# Binder variants against a YugN-like family protein

The target is a YugN-like family protein from Bacilli.

Target sequence: MYFENTNLENLTADQELIVSVMKKNGLECDGGWDYERMTFDKRFDTREGRYYLRVFSYAKSGDVGAHDAILTLMKPVLGKYYYPHGVEYGDDEVYPAHLVKKCEEILKKVKLDLEAFKIHA

Starting minibinder: SGRMRELLRVINELERRMNTEQYLTMYQVKDIYRKVVGMKRDGAPEEAIEEVKRYLYAKERRVREKIKGSPELRELFERFERVARGFG

Modelled complex:
Amino acid sequence: MYFENTNLENLTADQELIVSVMKKNGLECDGGWDYERMTFDKRFDTREGRYYLRVFSYAKSGDVGAHDAILTLMKPVLGKYYYPHGVEYGDDEVYPAHLVKKCEEILKKVKLDLEAFKIHA
Amino acid sequence: SGRMRELLRVINELERRMNTEQYLTMYQVKDIYRKVVGMKRDGAPEEAIEEVKRYLYAKERRVREKIKGSPELRELFERFERVARGFG
């Protein structure tokens, strides 16, 4: 599922700032095979299954991982994990209401923390 | 390897042009492909690899549907598919 009302989409800031704010709010970064993308993940283990809150980003300039990289955030998503193939994000998936609310609260805190730094830039 | 560098270059070219919905579907393709490569490296049973490949092909089909309105994205994705099959 997409989170449409976060105002995080297209937010651009220094990678160091974004990584710090995401980590403060429980999202870890993944540098996998992506040279120009960074993914911020929070895992939830629930009675209904394993879910991931994900915020993707791309490098506006610089390489992902470089200290001077600038990232633009993409629309946040929630997906359900299925062994063995991975995470499904479709609207036909069941998303527990308590988990959706928790993810909305996390994303609101991320937005507020990023706004505090962006306003003073 | 030079083949891996070409694959990553094609992926980057492709993803730079995708909207969020297209990118999310492409991200699923990359995740499954990475898993298949890892399974082969680790000597996983062929039956397990083939099960995961069925999901890979289904997601590749989904990407083709989401990009059908863009000749540029379609050409790049066909190039990705050709390079990716060289690993599989």
């Amino acid at each position: 599922m997409y989170f449409e009302n976060t105002n995080l989409e297209n937010l651009t800031a220094d990678q160091e700032l974004i990584v710090s704010v995401m980590k403060k709010n429980g999202l870890e970064c993944d540098g996998g095979w992506d040279y120009e993308r960074m993914t911020f993940d929070k895992r939830f283990d629930t009675r209904e299954g394993r879910y991931y809150l994900r915020v993707f980003s791309y490098a506006k300039s610089g390489d992902v991982g470089a200290h001077d990289a600038i990232l633009t955030l993409m629309k946040p998503v929630l997906g359900k994990y299925y062994y063995p193939h991975g995470v499904e994000y479709g609207d036909d998936e069941v998303y527990p209401a308590h988990l959706v609310k928790k993810c909305e609260e996390i994303l609101k805190k991320v937005k507020l923390d990023l706004e505090a730094f962006k306003i003073h830039a | 390897s030079g083949r891996m560098r070409e694959l990553l270059r094609v992926i980057n070219e492709l993803e730079r042009r995708m909207n969020t919905e297209q990118y999310l579907t492409m991200y699923q393709v990359k995740d499954i492909y990475r898993k298949v490569v890892g399974m082969k490296r680790d000597g996983a049973p062929e039956e397990a690899i083939e099960e995961v490949k069925r999901y890979l092909y289904a997601k590749e089909r989904r990407v083709r549907e989401k990009i059908k309105g863009s000749p540029e994205l379609r050409e790049l994705f066909e190039r990705f598919e050709r390079v990716a099959r060289g690993f599989g």

All structures and binding outcomes here come from computation, not measurement.

## Y23->M

Binder Y23, on helix 2, rests against target R37, F56 and M74. Is Y23->M a replacement I'd regret ordering, going by predicted binding?

Result: Not really; predicted binding is about the same. M23 keeps only M74, but contacts gained by binder E15 with target R37 and binder R34 with target D30 may compensate. The starting design remains the template, meaning the best design so far, on which each mutant is built.

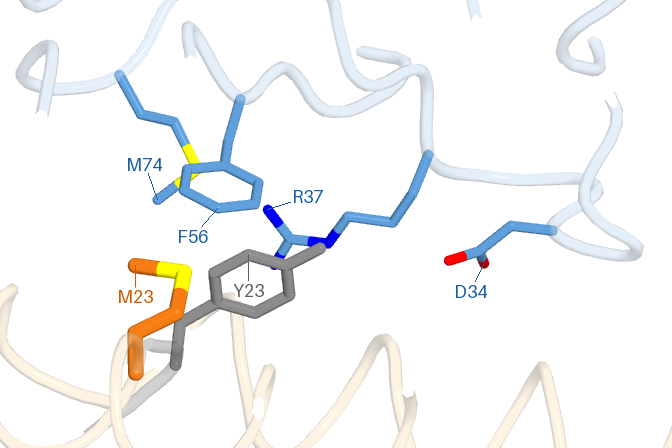
Y23->M with target D34, R37, F56 and M74, showing the old side chain in gray, the new in orange and target residues in blue. Throughout, dashed lines are the polar contacts of just the one model drawn; a bond that most other predictions lack is treated as absent in the text.

## K59->R

Binder K59, on helix 3, forms a salt bridge with target E88. Claim: K59->R is a better predicted binder than the template. Agree or disagree?

Result: Disagree; it is predicted to bind worse. No reliable pose emerges to explain why, but positive charge alone seems insufficient.

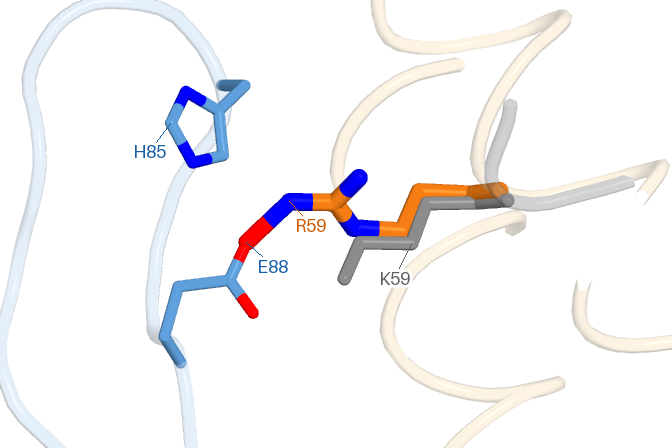
K59->R with target H85 and E88.

## Q28->W

Binder Q28, on helix 2, hydrogen-bonds to target E88 and the V87 backbone, and lies against Y89. Does Q28->W outperform the template in modelled binding?

Result: No, it underperforms, and its placement is uncertain. Bulky tryptophan probably cannot reproduce the hydrogen bonding of glutamine's amide.

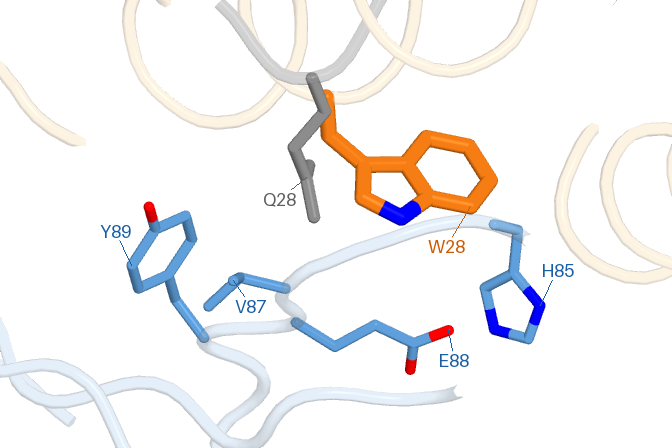
Q28->W with target H85, V87, E88 and Y89.

## I32->Y

Binder I32, on helix 2, touches target H85. True or false: I32->Y changes predicted binding very little.

Result: False; predicted binding improves greatly. Y32 lies against target H85 and G86 and hydrogen-bonds to E88 and the V87 backbone. Its ring probably extends the packing while carrying a hydroxyl to this strand's polar groups. This mutant becomes the template.

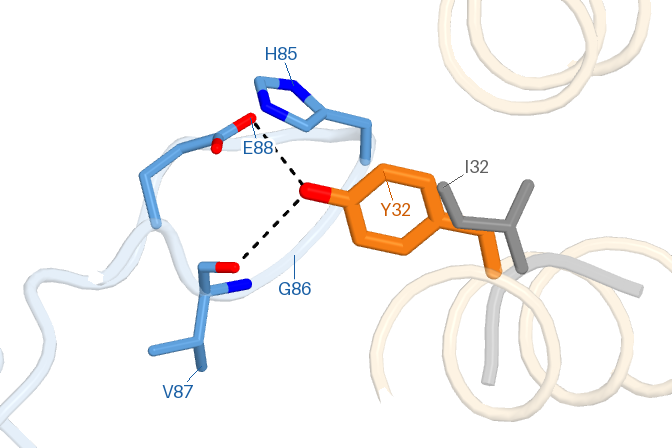
I32->Y with target H85, G86, V87 and E88.

## D31->E

In the template, binder D31 on helix 2 only grazes target R54 and V87. Is D31->E expected to bind more tightly?

Result: Yes, more tightly in the prediction. E31 forms a salt bridge with R54 and a hydrogen bond to the V87 backbone, likely because the longer side chain brings its carboxylate within reach. The template now carries I32->Y/D31->E.

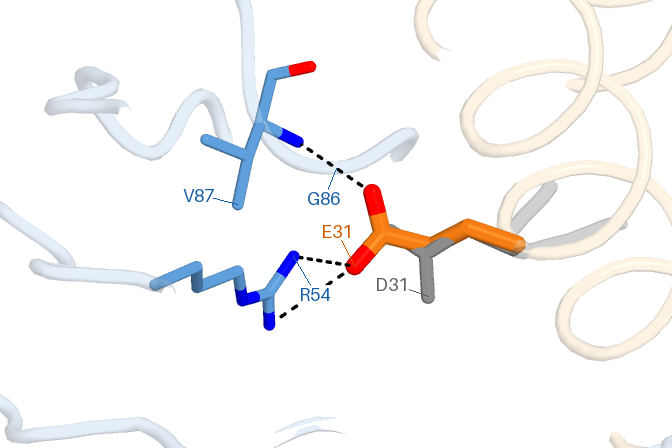
D31->E with target R54, G86 and V87.

## N12->L

Binder N12, on helix 1, sits against target E36. Does N12->L do anything to predicted binding at all?

Result: Yes, it weakens it, although L12 touches target Y35 as well as E36. A hydrophobic side chain may be a poor neighbour for that carboxylate.

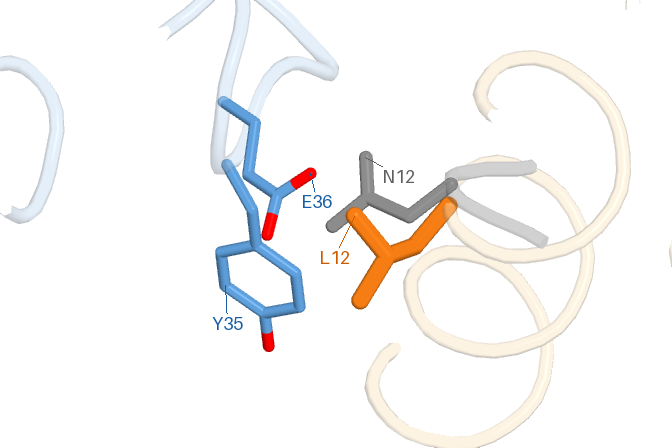
N12->L with target Y35 and E36.

## Y32->L

Binder Y32 contacts the target strand from H85 through E88. Would the predictions make me regret ordering Y32->L?

Result: Probably; modelled binding gets worse. L32 touches only H85, and binder E31 loses its bond to target V87. Like isoleucine, leucine lacks the ring and hydroxyl that appear to suit this site.

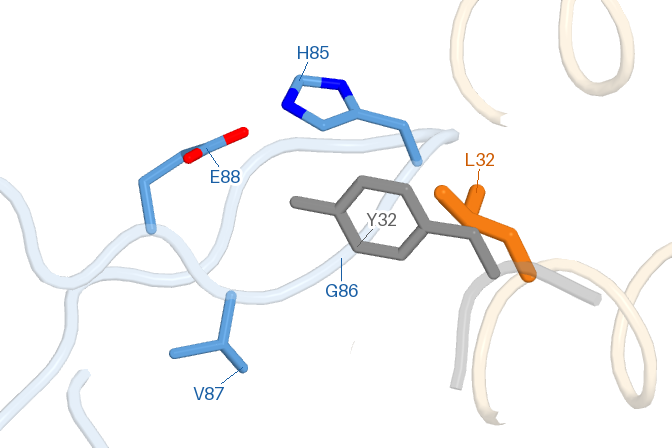
Y32->L with target H85, G86, V87 and E88.

## Q28->R

Binder Q28 still hydrogen-bonds to target V87 and E88 and touches Y89. Claim: Q28->R beats the template in predicted binding. Agree or disagree?

Result: Disagree; it is predicted to bind far worse, with no dependable pose. Although arginine could in principle pair with E88, the site seems to need glutamine's size and hydrogen-bonding pattern.

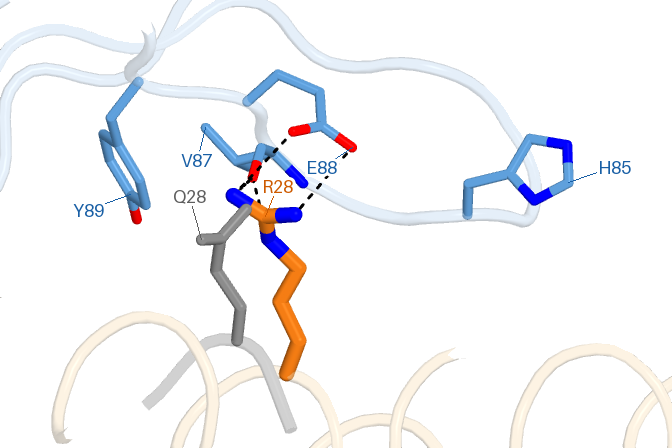
Q28->R with target H85, V87, E88 and Y89.

## K35->W

Binder K35, on helix 2, leans on target loop residue P84. Does K35->W outperform the template in computed binding?

Result: No, it falls far short. The complex cannot be modelled confidently; perhaps a rigid indole does not fit where flexible lysine does.

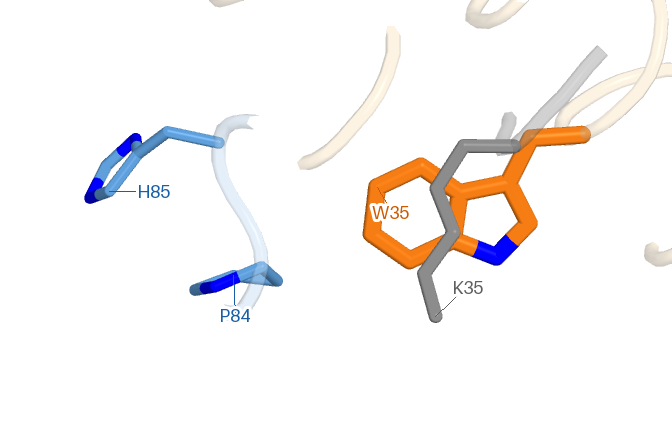
K35->W with target P84 and H85.

## Y27->F

Binder Y27, on helix 2, packs against target R54 and F56. True or false: Y27->F hardly changes predicted binding.

Result: False; predicted binding deteriorates sharply. F27 keeps both partners, but binder M4 and V37 lose target W33, and binder E31 loses its bond to target V87. The hydroxyl may help seat the binder, though the local contacts do not explain so large a drop.

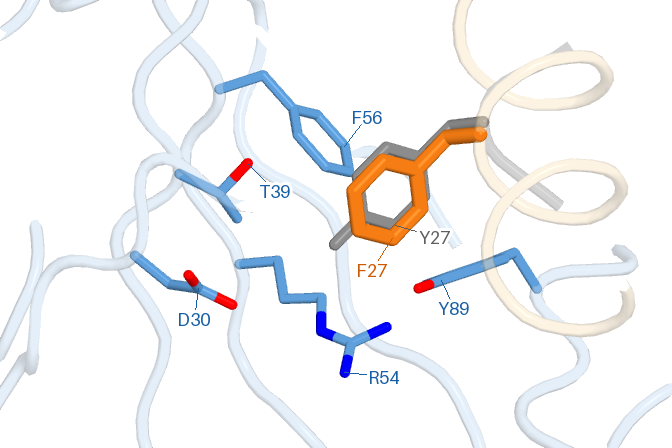
Y27->F with target D30, T39, R54, F56 and Y89.

## R34->V

Binder R34, on helix 2, lies along target G32 and W33. Is R34->V predicted to bind more tightly than the template?

Result: No, far less tightly, and no trustworthy pose is found. Short, branched valine probably cannot cover this loop, and it is also less favorable in a helix.

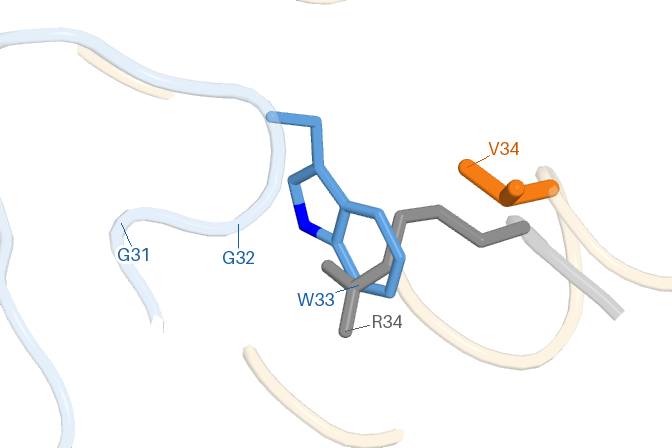
R34->V with target G31, G32 and W33.

## N12->H

Binder N12 touches E36 in a target loop. Does N12->H have any effect on modelled binding?

Result: Yes, it weakens it greatly. H12 touches and hydrogen-bonds to E36, yet binder M4 and V37 lose target W33. Together with the leucine mutant, this suggests a preference for a small polar side chain.

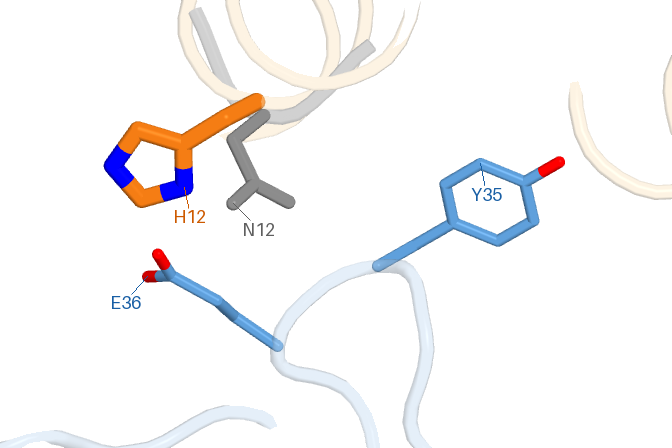
N12->H with target Y35 and E36.

## E21->K

Binder E21, on helix 2, just brushes target Y2. Is E21->K an order I'd regret, judging by the prediction?

Result: Probably; computed binding gets worse. K21 stays marginal, while binder Y33 and V37 lose target W33 and binder E31 loses its bond to target V87. The charge reversal may act indirectly.

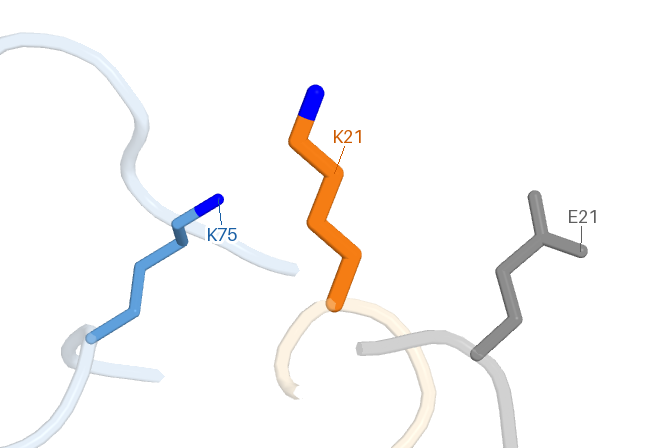
E21->K with target K75, the old binder laid onto the new pose.

## K30->R

Binder K30, on helix 2, makes a salt bridge with target D34. Claim: K30->R improves on the template's predicted binding. Agree or disagree?

Result: Disagree; it is expected to bind worse. R30 holds no consistent target contact, suggesting that the bridge depends on lysine's shape as well as its charge.

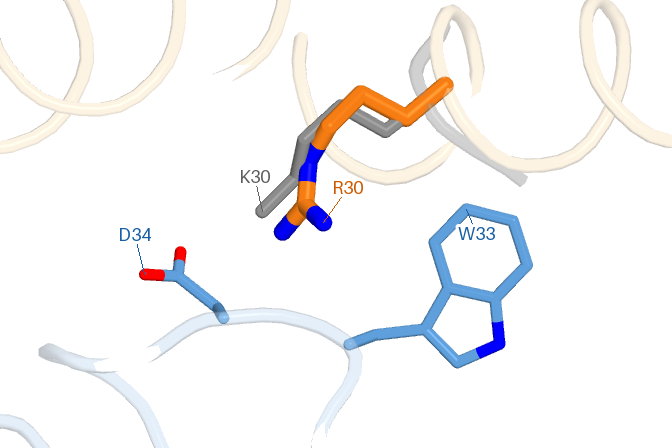
K30->R with target W33 and D34.

## L8->K

Binder L8, on helix 1, nestles against target W33 and Y35. Does L8->K outperform the template in predicted binding?

Result: No, it underperforms. K8 retains Y35 but loses W33, as does binder V37. This aromatic patch likely prefers a hydrophobic partner.

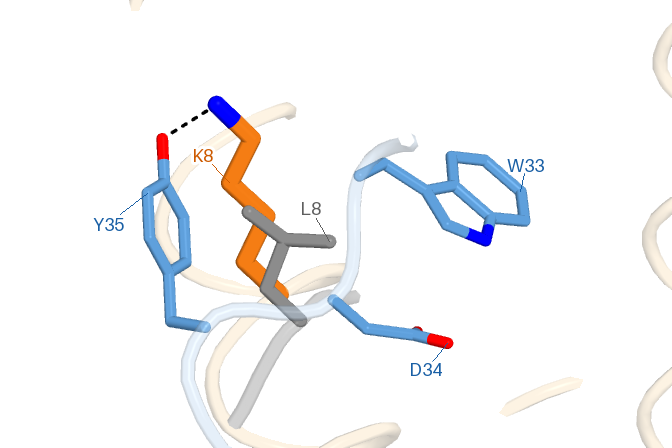
L8->K with target W33, D34 and Y35.

## I11->K

Binder I11, on helix 1, also contacts target W33. True or false: I11->K leaves modelled binding nearly unchanged.

Result: False; modelled binding deteriorates. K11 forms a salt bridge with target D34, but binder positions 4, 7 and 11 all lose W33. The new charge pair apparently does not repay the lost packing.

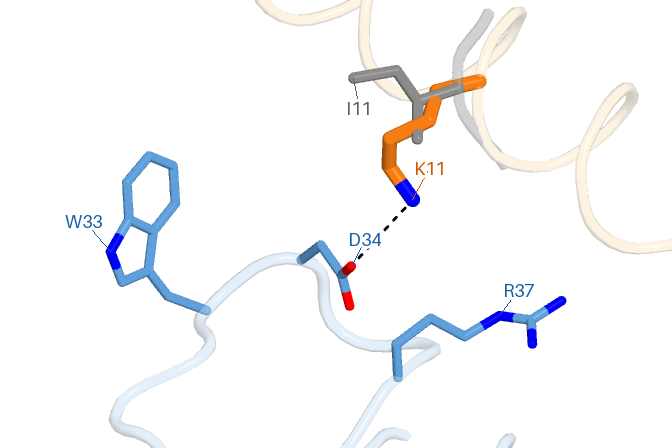
I11->K with target W33, D34 and R37.

## E21->G

Binder E21 has only a glancing contact with target Y2. Is E21->G computed to bind more tightly than the template?

Result: No, the prediction is far weaker binding. G21 remains peripheral, but binder L7 loses target W33 and binder E15 loses its backbone hydrogen bond with target R37. Glycine may loosen helix 2; since lysine also fares poorly, glutamate's charge may matter too.

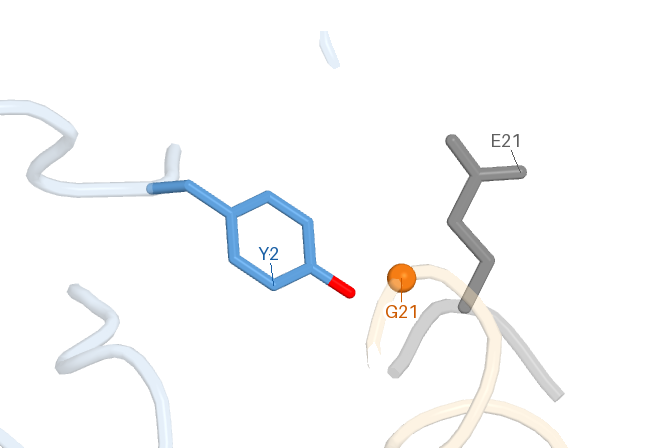
E21->G with target Y2.

## Y23->D

Binder Y23 covers target R37, F56 and M74. Does Y23->D do anything to predicted binding?

Result: Yes, it weakens it severely. D23 merely skims target Y2, and the binder shifts position. Since methionine is tolerated, this site probably needs nonpolar bulk, which a short acid cannot supply.

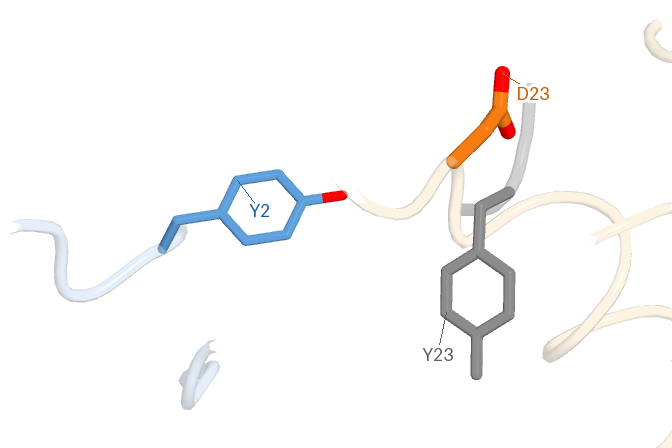
Y23->D with target Y2, the old binder laid onto the new pose.

## Y33->L

Binder Y33, on helix 2, rests on target W33. Going by predicted binding, would I regret ordering Y33->L?

Result: No, it improves predicted binding. L33 keeps the W33 contact, while binder K30, E15 and L24 gain packing against target W33, R37 and V77, respectively. Binder L8 loses target Y35, but the smaller leucine may let the helices settle better overall. This replacement is carried forward.

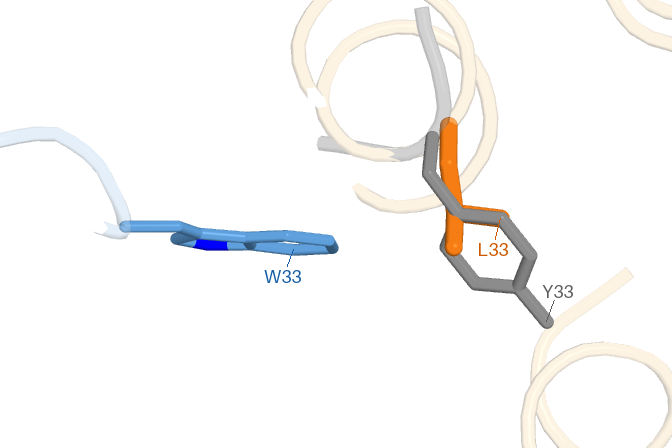
Y33->L with target W33.

## What does this target want from a binder?

The best design overall is I32->Y/D31->E/Y33->L, predicted to bind far better than the start.

Its sequence: SGRMRELLRVINELERRMNTEQYLTMYQVKEYLRKVVGMKRDGAPEEAIEEVKRYLYAKERRVREKIKGSPELRELFERFERVARGFG

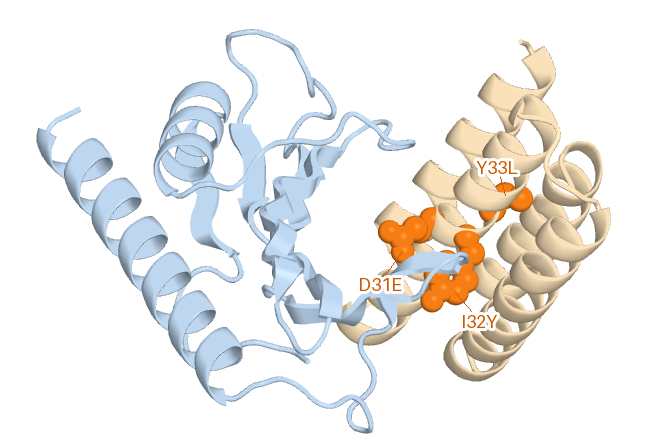
The whole final complex, with the target pale blue, the binder pale orange and the side chains of I32->Y/D31->E/Y33->L as orange spheres.

The predictions favor an interface carried mainly by binder helix 2. Facing the target's H85 to E88 strand, they favor side chains that reach and hydrogen-bond: glutamine at 28, tyrosine at 32 and glutamate at 31, which also pairs with target R54. Around target F56 and M74, they favor tyrosine at 27, hydroxyl included, and tyrosine or methionine at 23. Target W33 is best surrounded by hydrophobic binder L8, I11 and L33 and the long side chain of R34. Binder lysines 30 and 59 suit target D34 and E88, and binder N12 suits target E36.

The predictions disfavor lysine at binder 8 or 11, larger residues at 12, 28 or 35, a short acid at 23, and lysine or glycine at the peripheral position 21. Even lysine to arginine or tyrosine to phenylalanine can cost predicted binding, and a new contact is no guarantee of a gain when packing is lost elsewhere.